The site described here asks a small helical binder to solve two problems at once. Several arginines and lysines call for acidic partners, while aromatic and aliphatic side chains beside them call for nonpolar cover. Exposed strand backbone adds polar groups that need hydrogen bonds, and a few acidic residues of the target's own penalize carelessly placed negative charge. The target is MraZ, a bacterial transcriptional regulator, and the binder is a 74-residue minibinder. Structures and outcomes alike are computed predictions, judged at the modelled interface, and none has been measured.

Target sequence: MTGQYAHNIDAKGRLFIPAKLREELGQTFHVTIGLDHCLSIYSNESWDAFMAKLRDLPYSKAKALRVLSANAVDCEPDAQGRILIPAKLRQYADLQKEVVVIGSFDRAEIWSADRWAREETLAFESGALERAMEEMGL

Starting binder sequence: SNDDFESPGDEIDFYYQLMKNGKMTRQEAIEEAIKVVKNYPKDFDADDVEYLLEAFDEEALTEEQKAELYRLVQ

Co-folded model of the target and the binder:
Amino acid sequence: MTGQYAHNIDAKGRLFIPAKLREELGQTFHVTIGLDHCLSIYSNESWDAFMAKLRDLPYSKAKALRVLSANAVDCEPDAQGRILIPAKLRQYADLQKEVVVIGSFDRAEIWSADRWAREETLAFESGALERAMEEMGL
Amino acid sequence: SNDDFESPGDEIDFYYQLMKNGKMTRQEAIEEAIKVVKNYPKDFDADDVEYLLEAFDEEALTEEQKAELYRLVQ
Repeated sequence: MTGQYAHNIDAKGRLFIPAKLREELGQTFHVTIGLDHCLSIYSNESWDAFMAKLRDLPYSKAKALRVLSANAVDCEPDAQGRILIPAKLRQYADLQKEVVVIGSFDRAEIWSADRWAREETLAFESGALERAMEEMGL
Repeated sequence: SNDDFESPGDEIDFYYQLMKNGKMTRQEAIEEAIKVVKNYPKDFDADDVEYLLEAFDEEALTEEQKAELYRLVQ
């Protein structure tokens, strides 16, 4: 999954999911907390693979990560392509109005527009992107 | 064309993305969205209009445009 898609979330927590991302995510998918106070969207296939990796972790690490499963919700887009994001998840990611949905390889991510702008700026200014590209021979 | 979109919501998103990418003004995108609702009034209800108003920033629509949207879905 690739791309960035700006949208507004409404006061009820409804957010349009782009058709290009819905094609890869499927008819139902999982939304939960992500790193850096975003939300992650997993297809059922990607979710099962992710959960399998968590089960292989040592108990101390698996225990710390159980909040990912505990906060996961099943989503089915409505006829207009929108999902309802629960208030707890909206609060975690600070989703008030301006939102950016990104494709992130095998998943999608939902960001407040302000947080995404900061994450991109940090990636450029920290040199982390440049170092990663050099390691890949880019 | 309508055959290129899976739903009227996908057609509205097409114009919404043109607006966000600077290829269409906000007022042009609002007018295209109203045309989609006019072409498919039975596919939308008042809750859908409420979402659409918030997505396009309700203050950017005139009172006449808002009233037309609610009338179209009655």

In the starting model, binder helix 1 lay along target strand residues Y5, A6, H7 and F16. Its D10 formed a salt bridge with target R22, and its D13 hydrogen-bonded to H7 and packed on F16. Binder helix 3 supplied D47 and E50 to K12 and D48 to R82, while Y51 packed on D10, R14 and R82. E54, on the same helix, sat near the target's D10, a like charge. Between these helices, binder loop residues D43 and F44 met Q80. This design was the initial running best.

D to E at position 10, when placed in the running best, was predicted to shift binding to the target unfavorably, by a plain margin. D10, on helix 1, had paired with target R22. With E10 the model gave no reliable placement of the binder, so no new contacts can be read. Charge was conserved, which suggests that the added length was poorly tolerated in this setting. The starting design was retained.

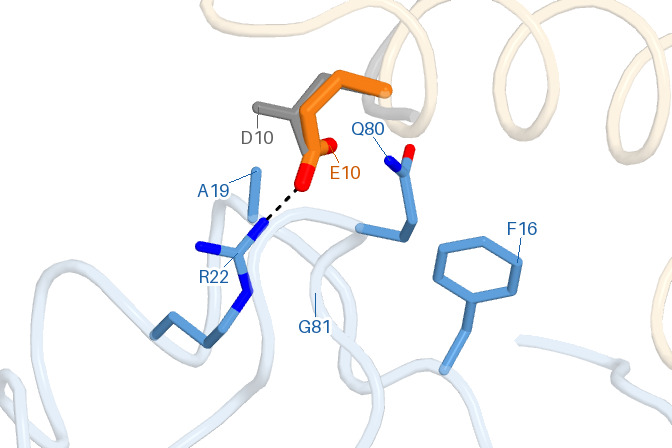
D to E at position 10, with the old side chain in gray, the new one in orange and target residues F16, A19, R22, Q80 and G81 in blue. Each close-up shows one of several predicted models, with close polar atoms joined by dashes; some don't hold up in repeat predictions, and the text doesn't count them.

The next variant combined G to S at position 9, D to Y at position 13 and D to N at position 43. Its predicted affinity for the target fell far below that of the running best. Before the change, the backbones of G9 and D43 each hydrogen-bonded to Q80, and the D13 side chain reached H7 and F16. The variant's interface could not be modelled with confidence, so the loss cannot be assigned to any one of the three. The starting design stood.

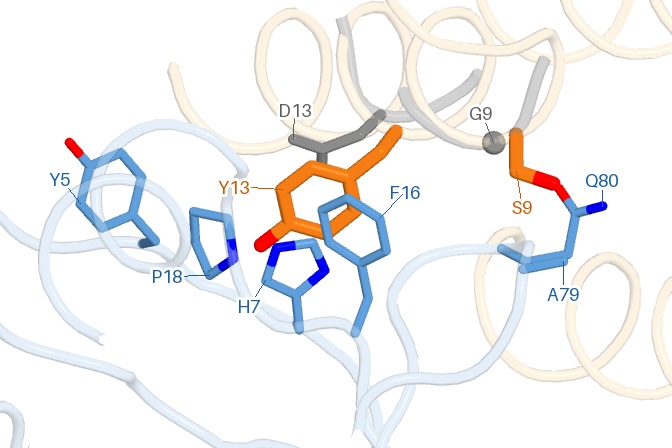
G to S at position 9 and D to Y at position 13, laid onto the earlier pose, with target residues Y5, H7, F16, P18, A79 and Q80.

The F to L mutation at position 44 was predicted to boost affinity for the target, by a plain margin. This loop residue packed on Q80 both before and after, so its own contact does not explain the gain. Elsewhere, E50 added a salt bridge with R14 and Y51 a hydrogen bond to the backbone of N8, while D57 lost its contacts with N8 and K97. The new acid-arginine pair may have helped. L44 was carried forward.

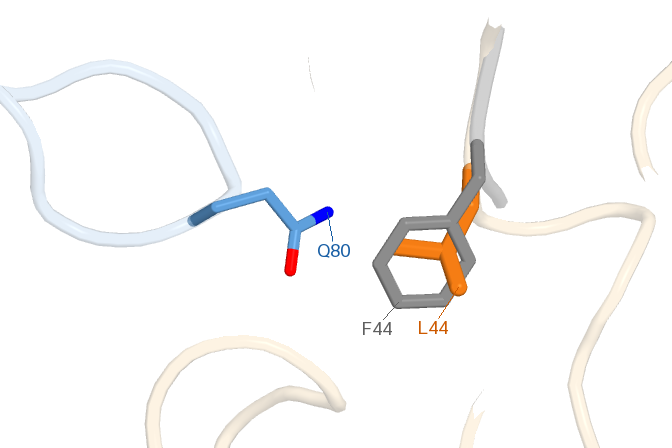
F to L at position 44, beside target residue Q80.

Three mutations were then combined: D to E at position 10, K to R at position 20 and D to S at position 43. The variant's engagement with the target likely faded, by a plain margin. E10 kept the salt bridge with R22 and also packed on F16, and the backbone of S43 still hydrogen-bonded to Q80. K20 had packed on A6, whereas R20 only grazed A6, H7 and N8. That weaker contact may have contributed, but the three effects were not separated. The L44 design remained the running best.

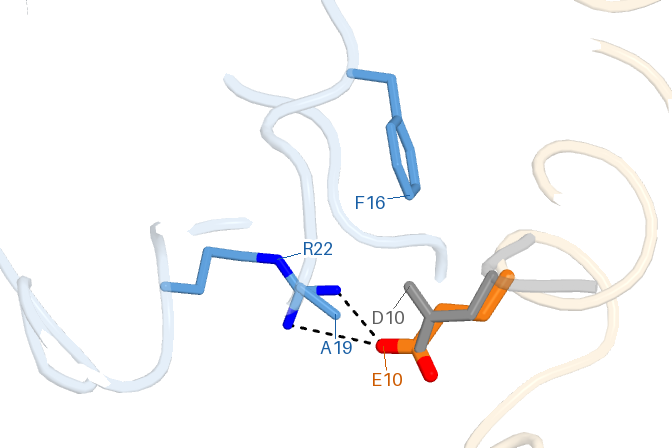
D to E at position 10, from the three-mutation variant, with target residues F16, A19 and R22.

D to N at position 10, K to V at position 20 and D to N at position 48 together were predicted to leave the binder's hold on the target much looser than in the running best. D10 and D48 had formed salt bridges with R22 and R82, and K20 had packed on A6. No dependable pose emerged for the variant. Both asparagines are uncharged, so the loss of two acid-arginine pairs is a plausible cause, although K20V changed as well. None of the three was kept.

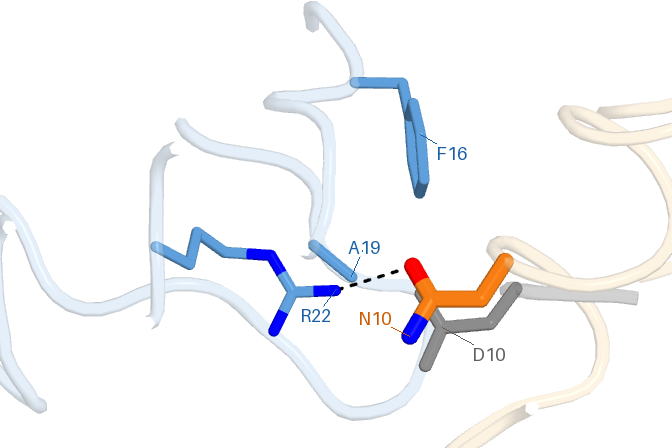
D to N at position 10, from the three-mutation variant, with target residues F16, A19 and R22.

Predicted binding with D to E at position 10, now alone in the L44 background, worsened by a large margin. The D10 salt bridge with R22 was again the contact at stake, and again the model did not settle on a trustworthy arrangement. Since glutamate carries the same charge, loss of charge cannot be the reason; the contacts offer no better one. D10 was retained.

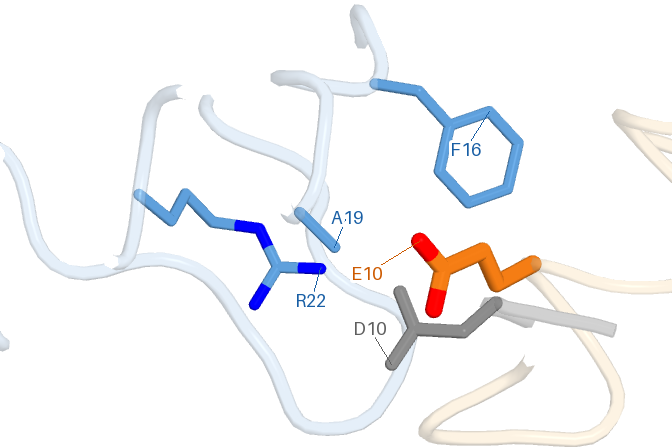
D to E at position 10, tested alone in the L44 background, with target residues F16, A19 and R22.

D to E at position 10, D to Y at position 13 and E to L at position 54, when placed together in the running best, were predicted to shift binding to the target favorably, by a large margin. E10 kept its salt bridge with R22, packed on F16 and A19, and hydrogen-bonded to the backbone of A19. Y13 packed on H7, F16 and P18 and hydrogen-bonded to the backbone of A6. L54 replaced an acid that had sat near the target's D10, and packed on N8, D10 and K97. Removing that like-charge contact probably helped, but the shares of the three mutations cannot be divided here. All three were carried forward.

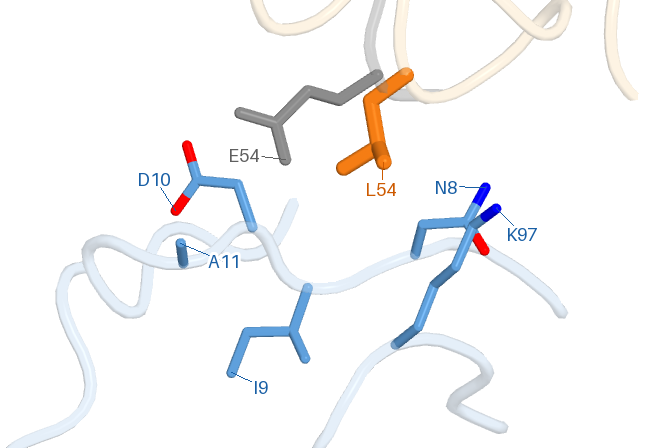
E to L at position 54, from the three-mutation variant, with target residues N8, I9, D10, A11 and K97.

For the variant with E to I at position 10, Y to F at position 51 and L to I at position 54, predicted affinity for the target fell far below the running best. E10 had paired with R22, L54 had packed on N8, D10 and K97, and Y51 had hydrogen-bonded to the backbones of N8 and F16. The new pose was too uncertain to interpret. Isoleucine cannot replace the charge of E10, and phenylalanine lacks the hydroxyl of Y51; either may have mattered. The running best was unchanged.

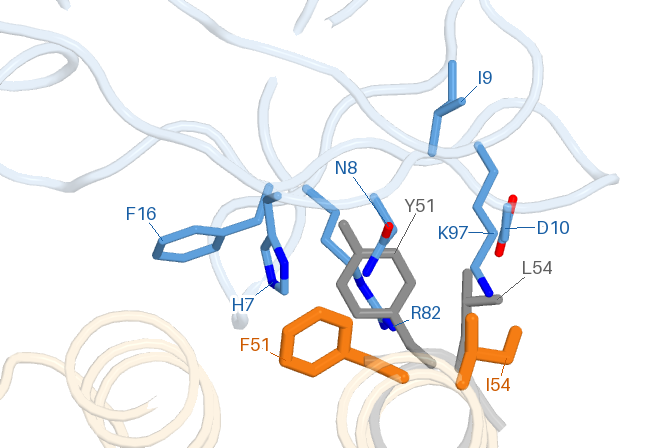
Y to F at position 51 and L to I at position 54, laid onto the earlier pose, with target residues H7, N8, I9, D10, F16, R82 and K97.

The combined mutations E to H at position 10, Y to L at position 13 and Y to K at position 51 were predicted to compromise affinity for the target severely. They replaced the acid facing R22 and two tyrosines, Y13 over H7, F16 and P18, and Y51 among H7, D10, R14, F16 and R82. No convincing interface was predicted. A lysine at position 51 would bring positive charge toward R14 and R82, a likely liability, though not one isolated here. The three original residues stayed.

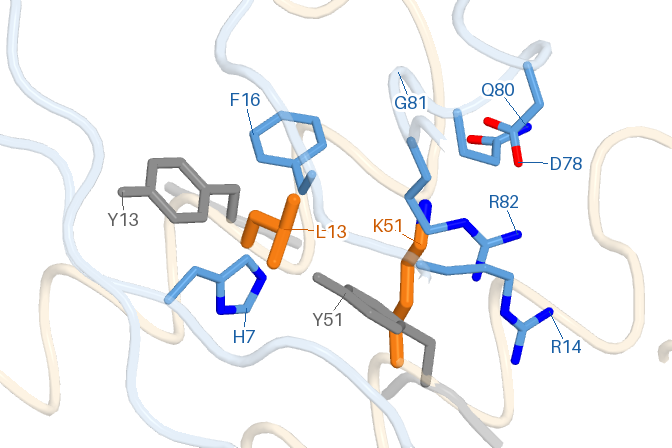
Y to L at position 13 and Y to K at position 51, laid onto the earlier pose, with target residues H7, R14, F16, D78, Q80, G81 and R82.

Y to V at position 13, L to F at position 44 and A to I at position 55 formed the next variant, whose engagement with the target likely faded by a large margin. Y13 had covered H7, F16 and P18, L44 had packed on Q80, and A55 had lain at the edge of H7 and N8. The modelled pose was unreliable. Valine is smaller than tyrosine and has no hydroxyl, so it could not have reproduced the Y13 contacts in full; the other two changes may also have contributed. The running best stood.

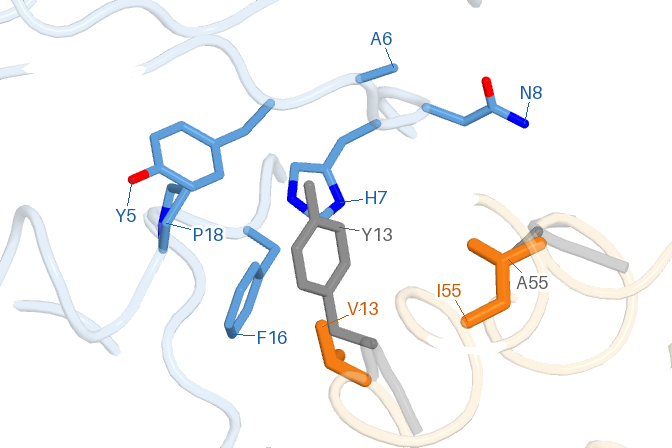
Y to V at position 13 and A to I at position 55, with target residues Y5, A6, H7, N8, F16 and P18.

D to S at position 48 was predicted to leave the binder's hold on the target far looser than in the running best. D48, on helix 3, formed a salt bridge with R82 while lying close to the like-charged D78. With S48 there was no pose firm enough to describe. Serine is neutral, and losing the partner for R82 probably outweighed any relief near D78. D48 was kept.

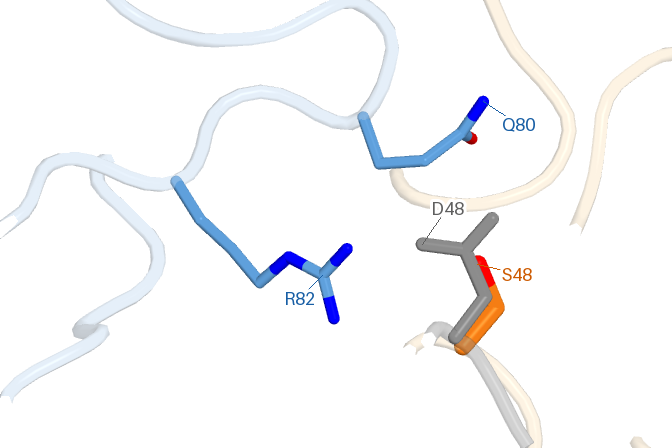
D to S at position 48, laid onto the earlier pose, with target residues Q80 and R82.

Predicted binding with L to F at position 61 improved, by a plain margin. This loop residue had no steady contact with the target as leucine and gained none as phenylalanine. The interface therefore does not explain the result, and an effect within the binder itself remains only a possibility. F61 was carried forward into the new running best.

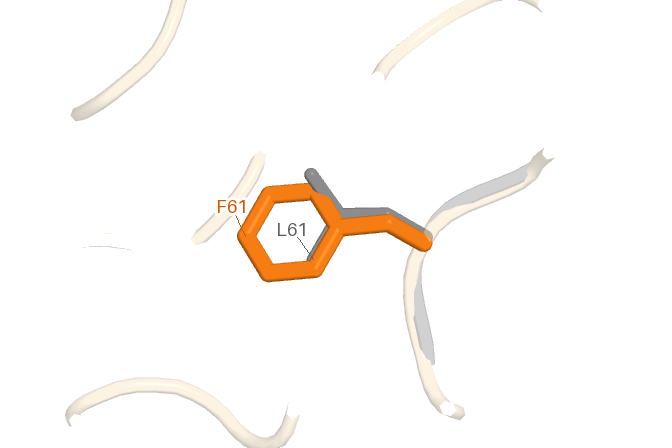
L to F at position 61, where no target residue is close enough to be drawn.

E to S at position 10, when placed in the running best, was predicted to shift binding to the target unfavorably, by a large margin. E10 had packed on F16 and A19, hydrogen-bonded to the backbone of A19 and paired with R22. The variant yielded no confident interface. Serine is shorter and uncharged, so it could not maintain the salt bridge, a likely reason for the loss. E10 was retained.

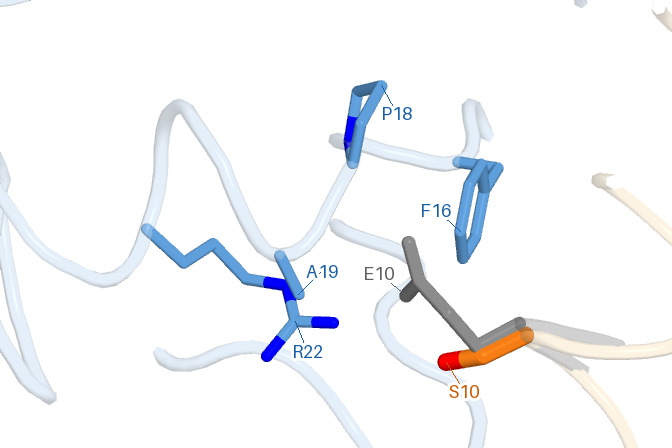
E to S at position 10, laid onto the earlier pose, with target residues F16, P18, A19 and R22.

For the L to F variant at position 54, predicted affinity for the target fell far below the running best. L54 had packed on N8, D10 and K97; F54 packed on I9, D10 and K97 instead. The backbone of A55 gained a hydrogen bond to N8, but that of D47 lost one to R82. Phenylalanine is nonpolar too, so its greater bulk may have been the difficulty. L54 remained.

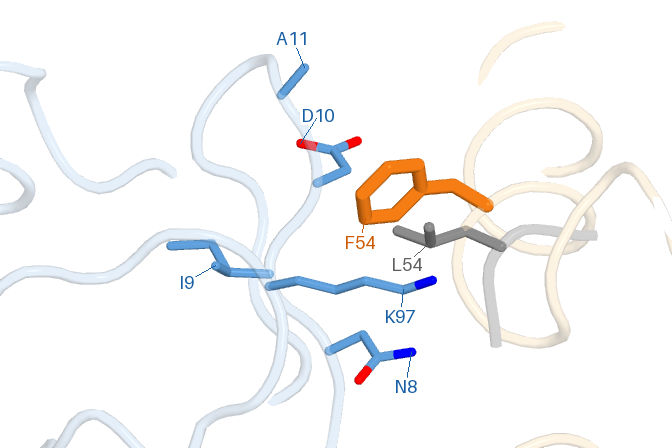
L to F at position 54, with target residues N8, I9, D10, A11 and K97.

The Y to L mutation at position 13, tested alone, was predicted to compromise affinity for the target by a large margin. Y13 had packed on Y5, H7, F16 and P18 and hydrogen-bonded to the backbone of A6. With L13 the binder had no well-defined position on the target. Leucine is nonpolar but has neither an aromatic ring nor a hydroxyl, which plausibly explains the cost. Y13 was kept.

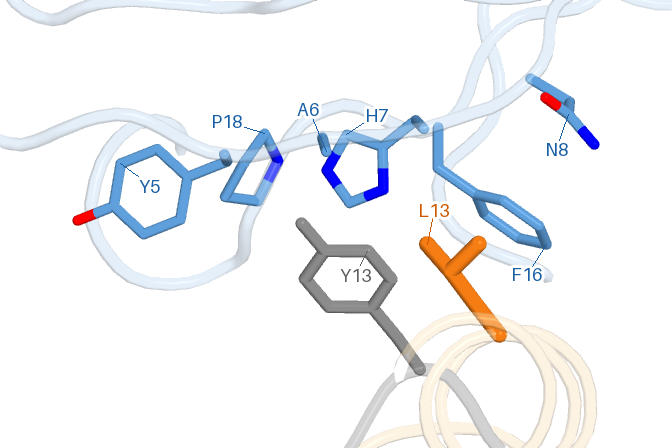
Y to L at position 13, tested alone, with target residues Y5, A6, H7, N8, F16 and P18.

With A to G at position 55, engagement with the target likely remained steady. Both residues made only marginal contact with H7 and N8, and E10 additionally packed on P18. Removing one small methyl group from the edge of the interface probably changed little. The running best kept A55.

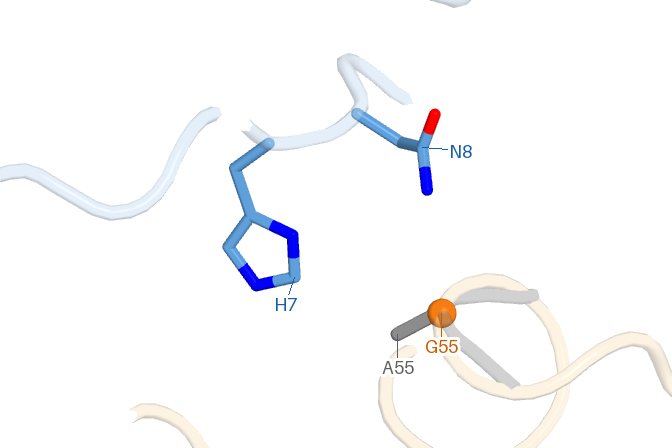
A to G at position 55, with target residues H7 and N8.

E to K at position 6, Y to E at position 13 and A to S at position 55 together were predicted to leave the binder's hold on the target far looser than in the running best. E6 had paired with R22, whereas K6 made no steady contact. E13 kept H7 and F16 but lost Y5, P18 and the hydrogen bond to the backbone of A6. S55 stayed marginal, near N8. S7 gained contacts with A79 and Q80, while E10 lost those with A19. The smaller contact surface at position 13 may have contributed, but the three changes were not separated. None was adopted.

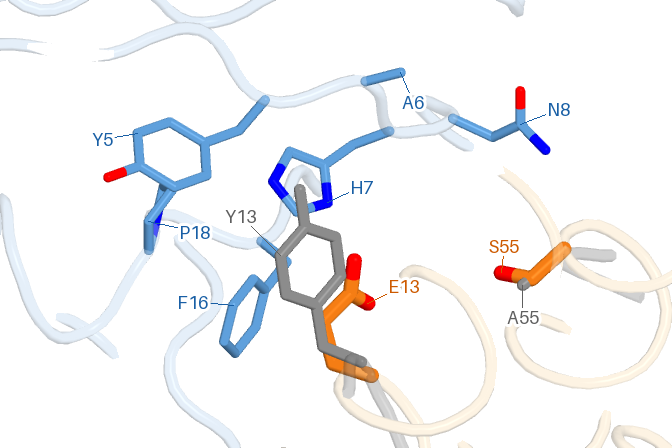
Y to E at position 13 and A to S at position 55, with target residues Y5, A6, H7, N8, F16 and P18.

Predicted binding with L to E at position 54 worsened by a large margin. L54 had packed on N8, D10 and K97. E54 packed on D10 alone, with its like charge close by, and hydrogen-bonded to the backbone of A11. Y51 gained a hydrogen bond to H7 but no longer packed on F16. Repulsion between E54 and the target's D10 is a likely reason. L54 was retained.

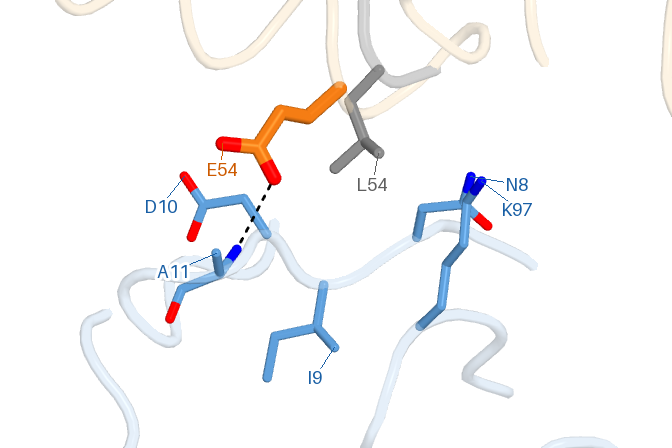
L to E at position 54, with target residues N8, I9, D10, A11 and K97.

The best design overall was therefore the L61F variant, which carried D10E, D13Y, F44L, E54L and L61F relative to the start. It was predicted to bind far better than the starting design.

Final binder sequence: SNDDFESPGEEIYFYYQLMKNGKMTRQEAIEEAIKVVKNYPKDLDADDVEYLLLAFDEEAFTEEQKAELYRLVQ

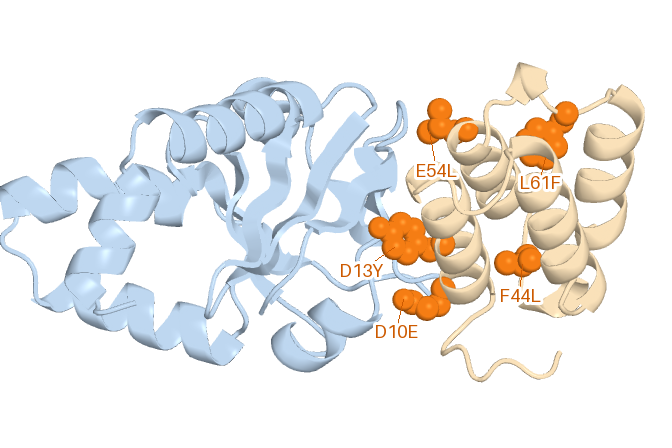
The whole final complex, with the target in pale blue, the binder in pale orange and the side chains that differ from the start as orange spheres.

The predictions favor a binder that answers this target's basic residues with acids and covers its nonpolar patch with an aromatic side chain. At position 10, facing R22, an acid was favored: serine alone was costly, and asparagine, isoleucine and histidine fell in combinations. Glutamate's advantage over aspartate depended on context, since D10E alone was unfavorable twice. D48 appears to be needed for R82. D47 and E50, which face K12 and R14, were never varied, so their value is only inferred from their salt bridges.

Position 13 favored tyrosine over Y5, H7, F16 and P18 in the improved background, where leucine alone was costly; yet tyrosine did not rescue the early variant that also changed positions 9 and 43. Position 54 favored leucine, with glutamate and phenylalanine each costly alone, so a nonpolar side chain of moderate size seems to suit the surface around N8, D10 and K97. Y51 is probably valuable, but its replacements were tested only in company.

Leucine was preferred at position 44 beside Q80, and position 55 tolerated glycine. The benefit of F61 remains unexplained. What to avoid, on this evidence, is neutralizing the acids opposite R22 and R82, placing negative charge against the target's D10, or trimming the tyrosine at position 13. Adding positive charge near the target's arginines also looks unwise, though that was tested only alongside other changes.